# Edits to a minibinder against methylated-DNA--protein-cysteine methyltransferase

The target is methylated-DNA--protein-cysteine methyltransferase from Pseudomonadota.

Target sequence: MTNGKRYWAPVTSRFGTFAAWVDAEGRLLRFHLRAKGAAAIDPEAERNEKKLAQVQRQVTEYDGGKRREFDLELVPAGPEFHKQVWNALLEIPFGETTSYGAIARRVGQANAARAVGVANGANPIALVIPCHRVIGSDGSLTGYGGGLPLKRALLEHEACVVGRPLDLFAQRPRNALLLG

Starting binder: MTKKEKDKLLDEIVDEFMKGLNIVDEILFDLEELSEEMRKLIVEYDKAVMKFMEYLKNANPDSSDKEIKELEKALKEVDKSVDKIKKEYKKEKE

Structure prediction before any mutation:
């Protein structure tokens, strides 16, 4: 819940057209993987591309492989557990991945991998809080708010920039083992 | 219930919960603006989701049958709130 004036704009990326929201101080409140429906998210926010210029610039730098960490102040709204998960996500380095279980252990709740998965999916600041970097322990992508093709594209981009190929999609053993 | 049966049931519970979240997300992105009725329903939905998450973060295959039943009850409340949102969305699209 944010007091004061809020602004939003579409954010252009090589991966799609996104949307972002900031408060009057320029702190990032939301980042959505689709621009459609932005008015429904925060109807009192004023569309203003200039107020989002820093966010747009950093996304452009990310697209070009010139930015590996976002330098933006973040104010994600949500329950304390969700915030703990999102803070843990921020520690996953560019070009790396981790599992839901590993995040659960990091937040001190080793048995909560399912709840971590839900909190990961509820991330209000996609891309910048790197929920795309959390995958199944078997290498499966498992889900993503912008769809699995986008998650794959982001992970492949990051792997390419760091010079480390990802072999996520050659691994289908989870489906084969589960189906028998 | 065995641990294996609880583990499978927990997966099914989360899958159903996530389907509901996706439905509401798609509705919100389609509407572009929210009516007063829809805003009220979203508030109720958020409360149900928060309660479900409190049960879910403590749920594992070692949880008691009672704890699993409480999680299922919380899921039913989320499902009810999703159905209300779906019904209001359909009405607004008429």
């Amino acid at each position: 819940m944010t007091n004061g004036k809020r602004y939003w704009a579409p954010v252009t990326s090589r991966f799609g057209t996104f949307a972002a929201w900031v408060d009057a101080e320029g702190r990032l409140l939301r980042f959505h993987l689709r621009a459609k429906g932005a008015a429904a998210i925060d109807p009192e926010a004023e569309r203003n591309e200039k107020k989002l210029a820093q966010v747009q610039r950093q996304v452009t730098e990310y697209d070009g492989g010139k930015r590996r960490e976002f330098d933006l102040e973040l104010v994600p709204a949500g329950p304390e557990f969700h915030k703990q998960v999102w803070n843990a996500l921020l520690e996953i380095p560019f070009g790396e991945t981790t599992s839901y279980g590993a995040i659960a252990r990091r937040v001190g709740q080793a048995n909560a991998a399912r709840a971590v998965g839900v909190a990961n999916g509820a991330n209000p600041i996609a891309l910048v809080i790197p929920c795309h970097r959390v995958i199944g322990s078997d290498g499966s992508l498992t889900g993503y708010g912008g769809g699995l093709p986008l998650k794959r594209a982001l992970l492949e981009h990051e792997a390419c920039v760091v010079g480390r190929p990802l072999d996520l999609f050659a691994q289908r053993p989870r489906n084969a083992l589960l189906l028998g | 219930m065995t641990k294996k049966e609880k583990d499978k049931l927990l997966d099914e519970i989360v899958d159903e919960f996530m389907k509901g979240l996706n439905i509401v997300d798609e509705i919100l992105f389609d509407l572009e603006e929210l009516s007063e009725e829809m805003r009220k329903l979203i508030v109720e939905y958020d409360k149900a989701v928060m309660k479900f998450m409190e049960y879910l973060k403590n749920a594992n295959p070692d949880s008691s049958d009672k704890e699993i039943k409480e999680l299922e009850k919380a899921l039913k409340e989320v499902d009810k709130s999703v159905d209300k949102i779906k019904k209001e969305y359909k009405k607004e699209k008429e």

All structures and binding effects described here are computed predictions, and none is an experimental finding.

## Contacts along the first two binder helices

Round 1 makes the binder edits D11->Q, M18->W and F29->E, and the binder is predicted to hold the target far less firmly. In the starting design, which is the first template, D11 forms a salt bridge with target R114, M18 rests on target V118, and F29 lies against target H32 and R34. The variant cannot be placed reliably. Losing both a charge pair and an aromatic surface may be responsible.

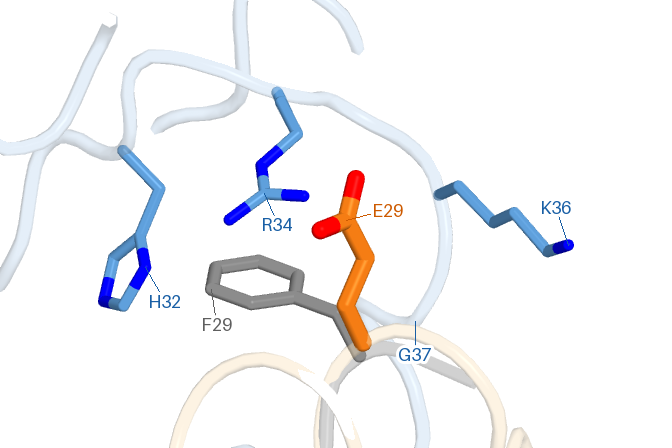
F29->E near target H32, R34, K36 and G37, overlaid on the template's pose, with the old side chain gray, the new one orange and target residues blue. Each close-up shows one of several predicted models, with close polar atoms joined by dashes; a bond that most other predictions lack is treated as absent in the text.

Round 2 combines L56->Y, K57->T and A59->T, and the predicted binding outlook is strongly negative. In the template, L56 sits against target R114, A115 and V118, K57 leans on target F81, and loop residue A59 grazes target N111. No dependable pose emerges. Tyrosine may be too bulky at 56, and threonine too short at 57.

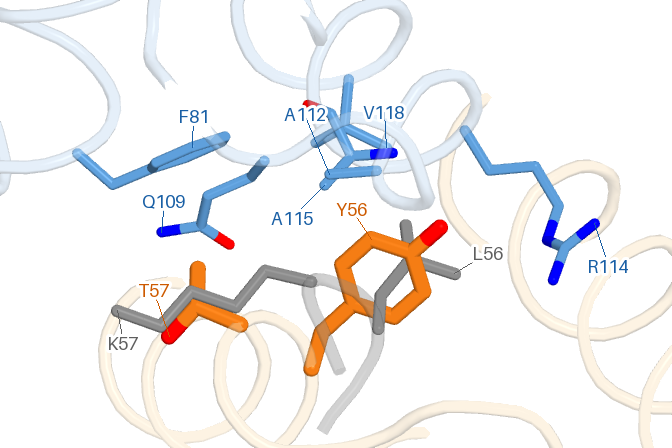
L56->Y and K57->T near target F81, R114, A115 and V118.

Given L21->T, E26->Q and N60->W in round 3, predicted binding drops sharply. L21 has no lasting target contact, whereas E26 pairs with target R34 and N60 lies against target N111. The variant's position is uncertain, perhaps because glutamine cannot keep the salt bridge or tryptophan crowds the loop.

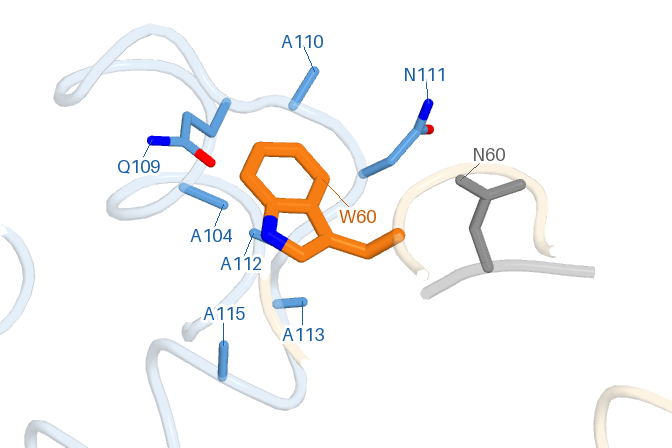
N60->W near target N111, A112 and A113, overlaid on the template's pose.

After D7->R, E26->D and N60->F in round 4, modelled binding is far worse than the template's, with no trustworthy pose. D7 makes both a salt bridge and a backbone hydrogen bond with target R114, so arginine here would bring like charges together. The other edits shorten the acid facing target R34 and put a ring beside target N111.

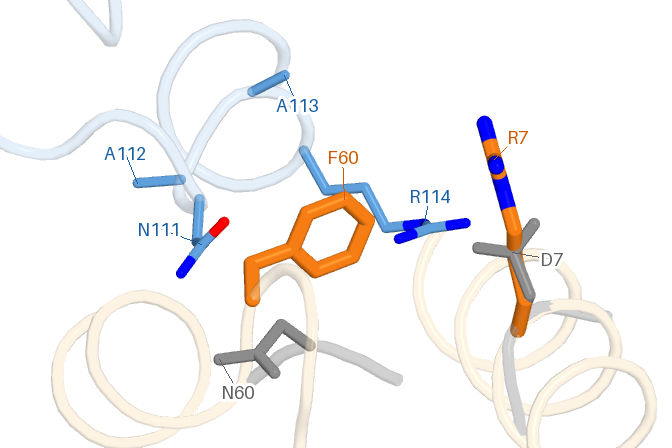
N60->F and D7->R near target N111 and R114, overlaid on the template's pose.

In round 5, D11->N, E26->V and K57->R make predicted binding weaker, and the pose is again unresolved. Arginine keeps the positive charge next to target F81, but the other edits remove the acids paired with target R114 and R34, a plausible source of the loss.

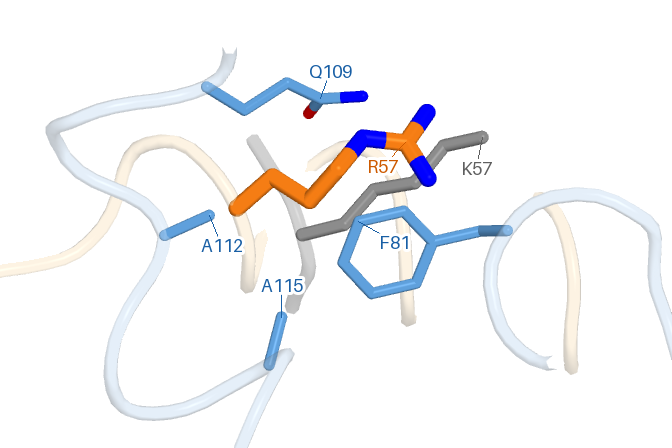
K57->R near target F81, Q109, A112 and A115.

With D7->Q, L10->F and R39->K in round 6, the binder is expected to grip much less firmly. D7 and L10 both meet target R114 in the template, and R39 rests on target P43. The variant has no settled placement; neutralizing one neighbor of target R114 while enlarging another may disturb that site.

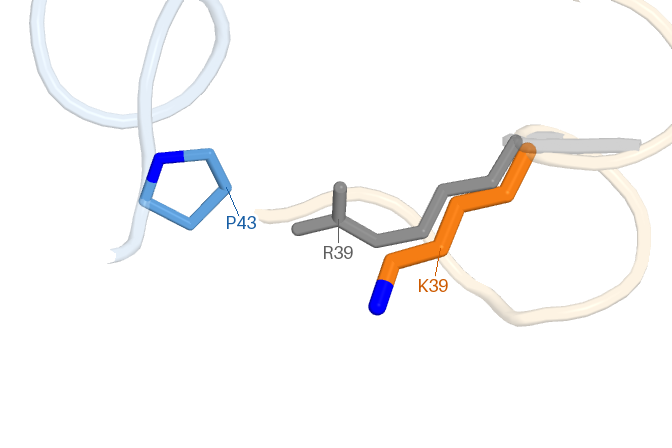
R39->K near target P43, overlaid on the template's pose.

## The surface around target V118 and F81

For F17->Y, L28->F and L56->I in round 7, the computed outlook is strongly negative. F17 and L56 both contact target V118 in the template, while L28 brushes target G37 and A40. These chemically modest edits leave no reliable pose, and the old contacts do not reveal why.

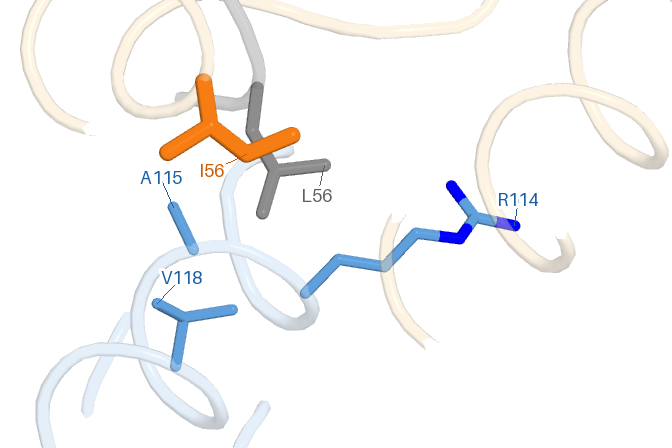
L56->I near target R114, A115 and V118.

Given F52->W, L56->Q and K57->P in round 8, predicted binding rises sharply. F52 has no lasting target contact, but the larger W52 reaches target V118. Q56 keeps leucine's contacts with target A115 and V118, though not R114, and P57 takes over lysine's contact with target F81.

Elsewhere, binder V14, L28 and M50 gain contacts with target V118, I41 and P79, respectively. Binder F17 and M18 lose their packing against target V118, and binder M53 leaves target A115. The tryptophan may cover this nonpolar patch better, although no edit is isolated. All three are carried forward in the new template.

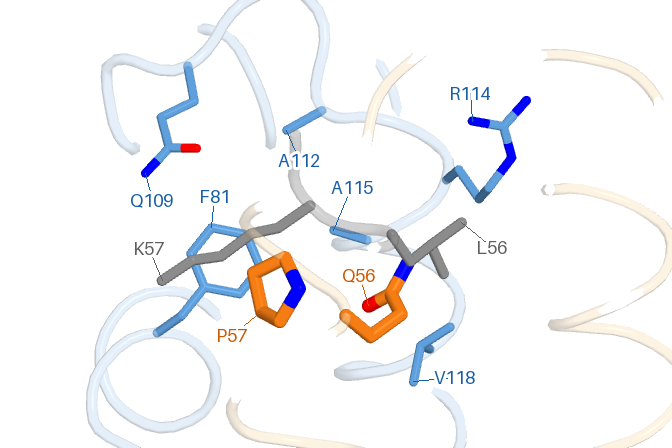
L56->Q and K57->P near target F81, R114, A115 and V118.

## Contacts with target H32, R34 and R114

After F29->L, V49->M and I68->L in round 9, predicted binding is worse than the template's. F29 spans target H32, R34, K36 and I41, whereas leucine retains only R34. Positions 49 and 68 make no steady target contact before or after. Binder M53 gains target P79, and binder Q56 loses target V118. The shrunken contact at 29 suggests that a broad ring suits this surface.

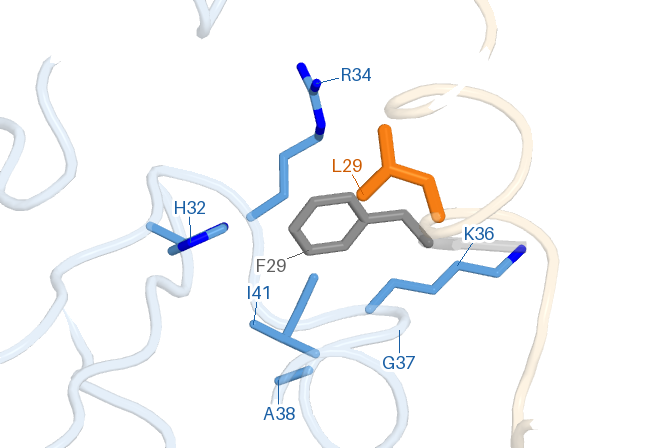
F29->L near target H32, R34, K36 and I41.

In round 10, D25->V, Q56->N and P57->L make modelled binding much weaker, leaving the pose in doubt. D25 only skims target H32. Asparagine may be too short to keep glutamine's contacts with target A115 and V118, and leucine replaces the compact, rigid proline against target F81.

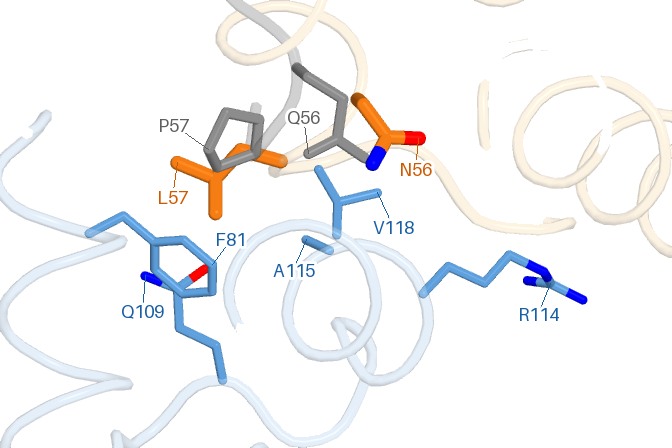
P57->L and Q56->N near target F81, A115 and V118.

With V14->Q, F17->L and L34->M in round 11, the binder is predicted to hold less firmly. Q14 keeps valine's contacts with target R114 and V118 and adds a hydrogen bond to the R114 backbone. Position 17 stays marginal at target V118, while position 34 loosens from target A40 and binder R39 leaves target P43.

Binder D30 gains a salt bridge with target K36, and binder M53 and P57 reach target V118 and A115. These additions evidently do not compensate, perhaps because partly burying a polar amide is costly.

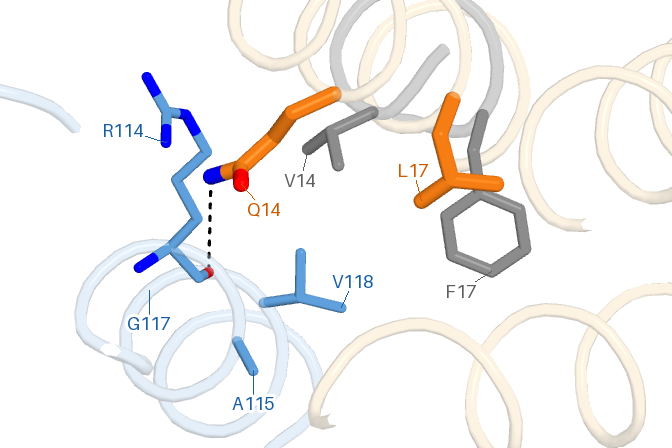
V14->Q and F17->L near target R114 and V118.

For L10->M, D11->G and F17->M in round 12, the predicted outlook is strongly negative. The packing at 10 and the salt bridge at 11 both fade to glancing contact with target R114, and binder D7 loses its backbone hydrogen bond there. Position 17 drifts from target V118. Binder D62 gains a hydrogen bond to target N111, but the weakened hold on target R114 probably matters more. Glycine may also destabilize the helix.

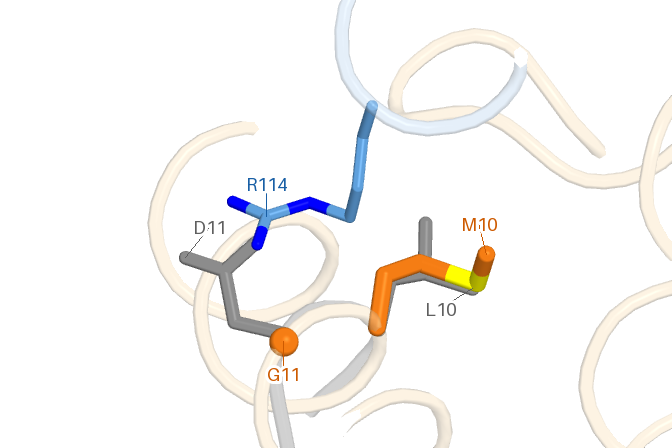
L10->M and D11->G near target R114.

## The binder loops and second helix

Given E32->Q, R39->F and P61->V in round 13, computed binding drops steeply. Position 32 still grazes target A39 and A40, phenylalanine rests on target P43 as arginine does, and position 61 loses only a faint contact with target R114. These small differences do not explain the result.

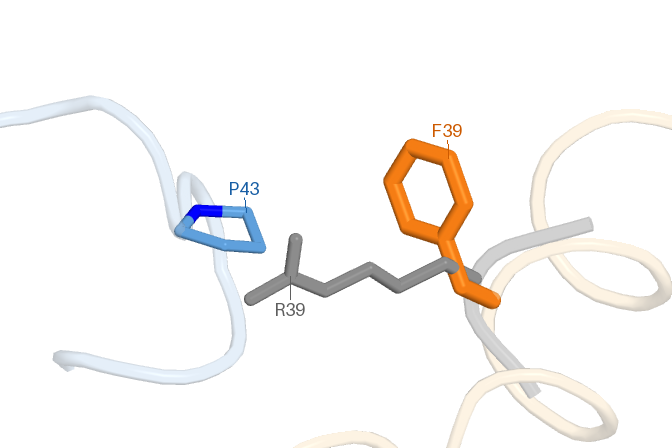
R39->F near target P43.

After E26->F, E32->W and M50->I in round 14, expected binding is far worse than the template's, and no credible pose is found. Phenylalanine cannot replace E26's salt bridge with target R34. Tryptophan adds bulk to a loop near target A39 and A40, and branched isoleucine may fit target G78 and P79 less well than methionine.

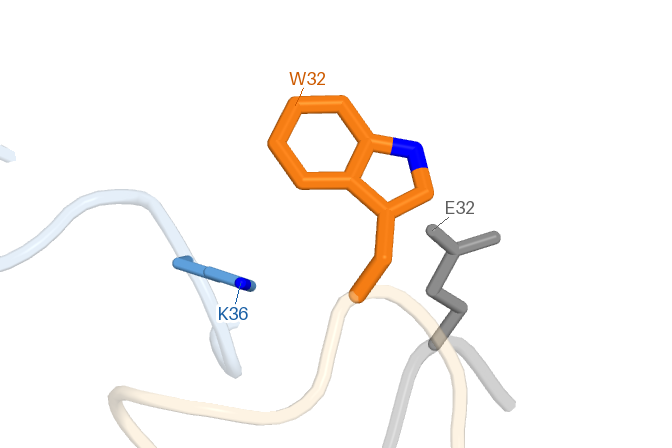
E32->W near target K36.

In round 15, D25->L, Y45->H and M50->Y make predicted binding stronger. L25 brushes target I41 as well as the H32 that aspartate skims, and position 45 stays without steady target contact. Y50 keeps methionine's contacts with target G78 and P79, while binder P57 gains target A115. Aromatic rings often sit well against glycine and proline, which may help, but the credit cannot be divided. All three edits enter the template.

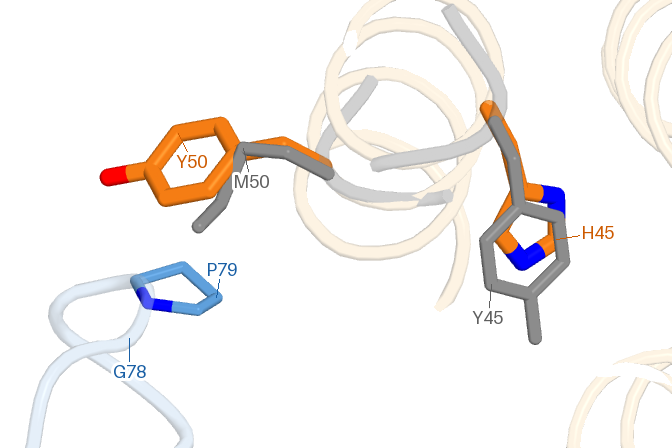
M50->Y and Y45->H, shown with target G78 and P79.

With D7->E, F29->S and P57->A in round 16, the binder is predicted to hold far less firmly and cannot be positioned with confidence. In the template, F29 covers target H32, R34, G37, A38 and I41, and P57 meets target F81 and A115. Serine and alanine offer less surface, and the longer glutamate may misalign the acid that D7 presents to target R114.

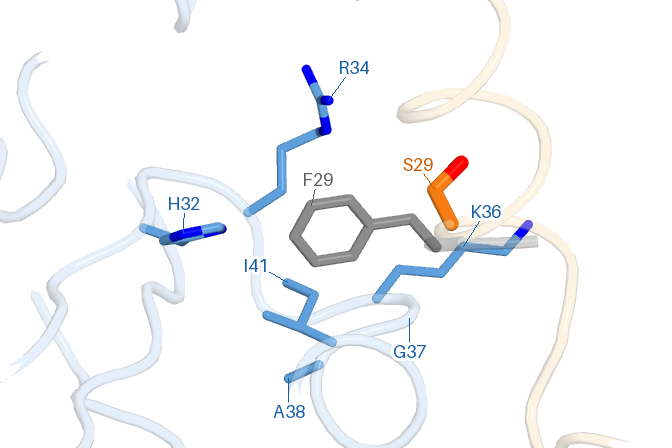
F29->S near target H32, R34, G37, A38 and I41.

## The interface as a whole

The best design is the round 15 template, which carries D25->L, Y45->H, M50->Y, F52->W, L56->Q and K57->P. It is predicted to bind far better than the start, with a confidently modelled interface.

Final binder: MTKKEKDKLLDEIVDEFMKGLNIVLEILFDLEELSEEMRKLIVEHDKAVYKWMEYQPNANPDSSDKEIKELEKALKEVDKSVDKIKKEYKKEKE

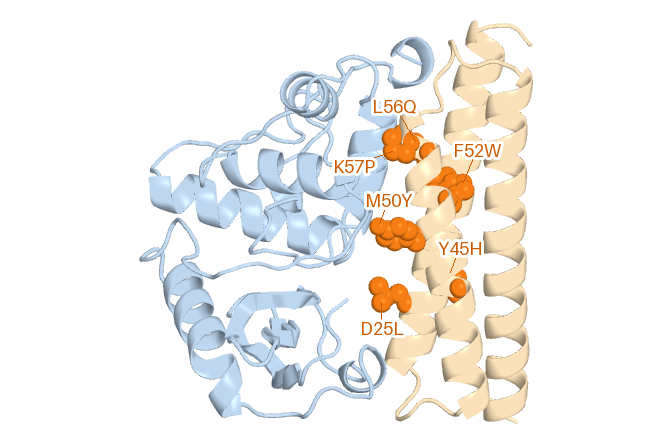
The final complex, with the target pale blue, the binder pale orange and the side chains that differ from the start as orange spheres.

The predictions favor acids opposite the target's arginines: binder D7 and D11 at target R114, with binder L10 and V14 packed alongside, and binder E26 at target R34. They also favor aromatic rings at three sites: binder F29 across target H32, R34, G37, A38 and I41, binder Y50 on target G78 and P79, and binder W52 on target V118.

Binder Q56 and P57 supply a medium-length side chain and a compact ring against target A115, V118 and F81. At the edges, nonpolar binder M18, L28, L34 and M53 meet target G121, I41, A40 and H82, respectively, while binder R39 rests on target P43 and pairs with target E44.

The predictions argue against neutralizing or resizing those acids, replacing binder F29 with a smaller side chain, or exchanging binder P57 for leucine or alanine. Because every round changes several residues, these preferences are inferences from combinations of edits.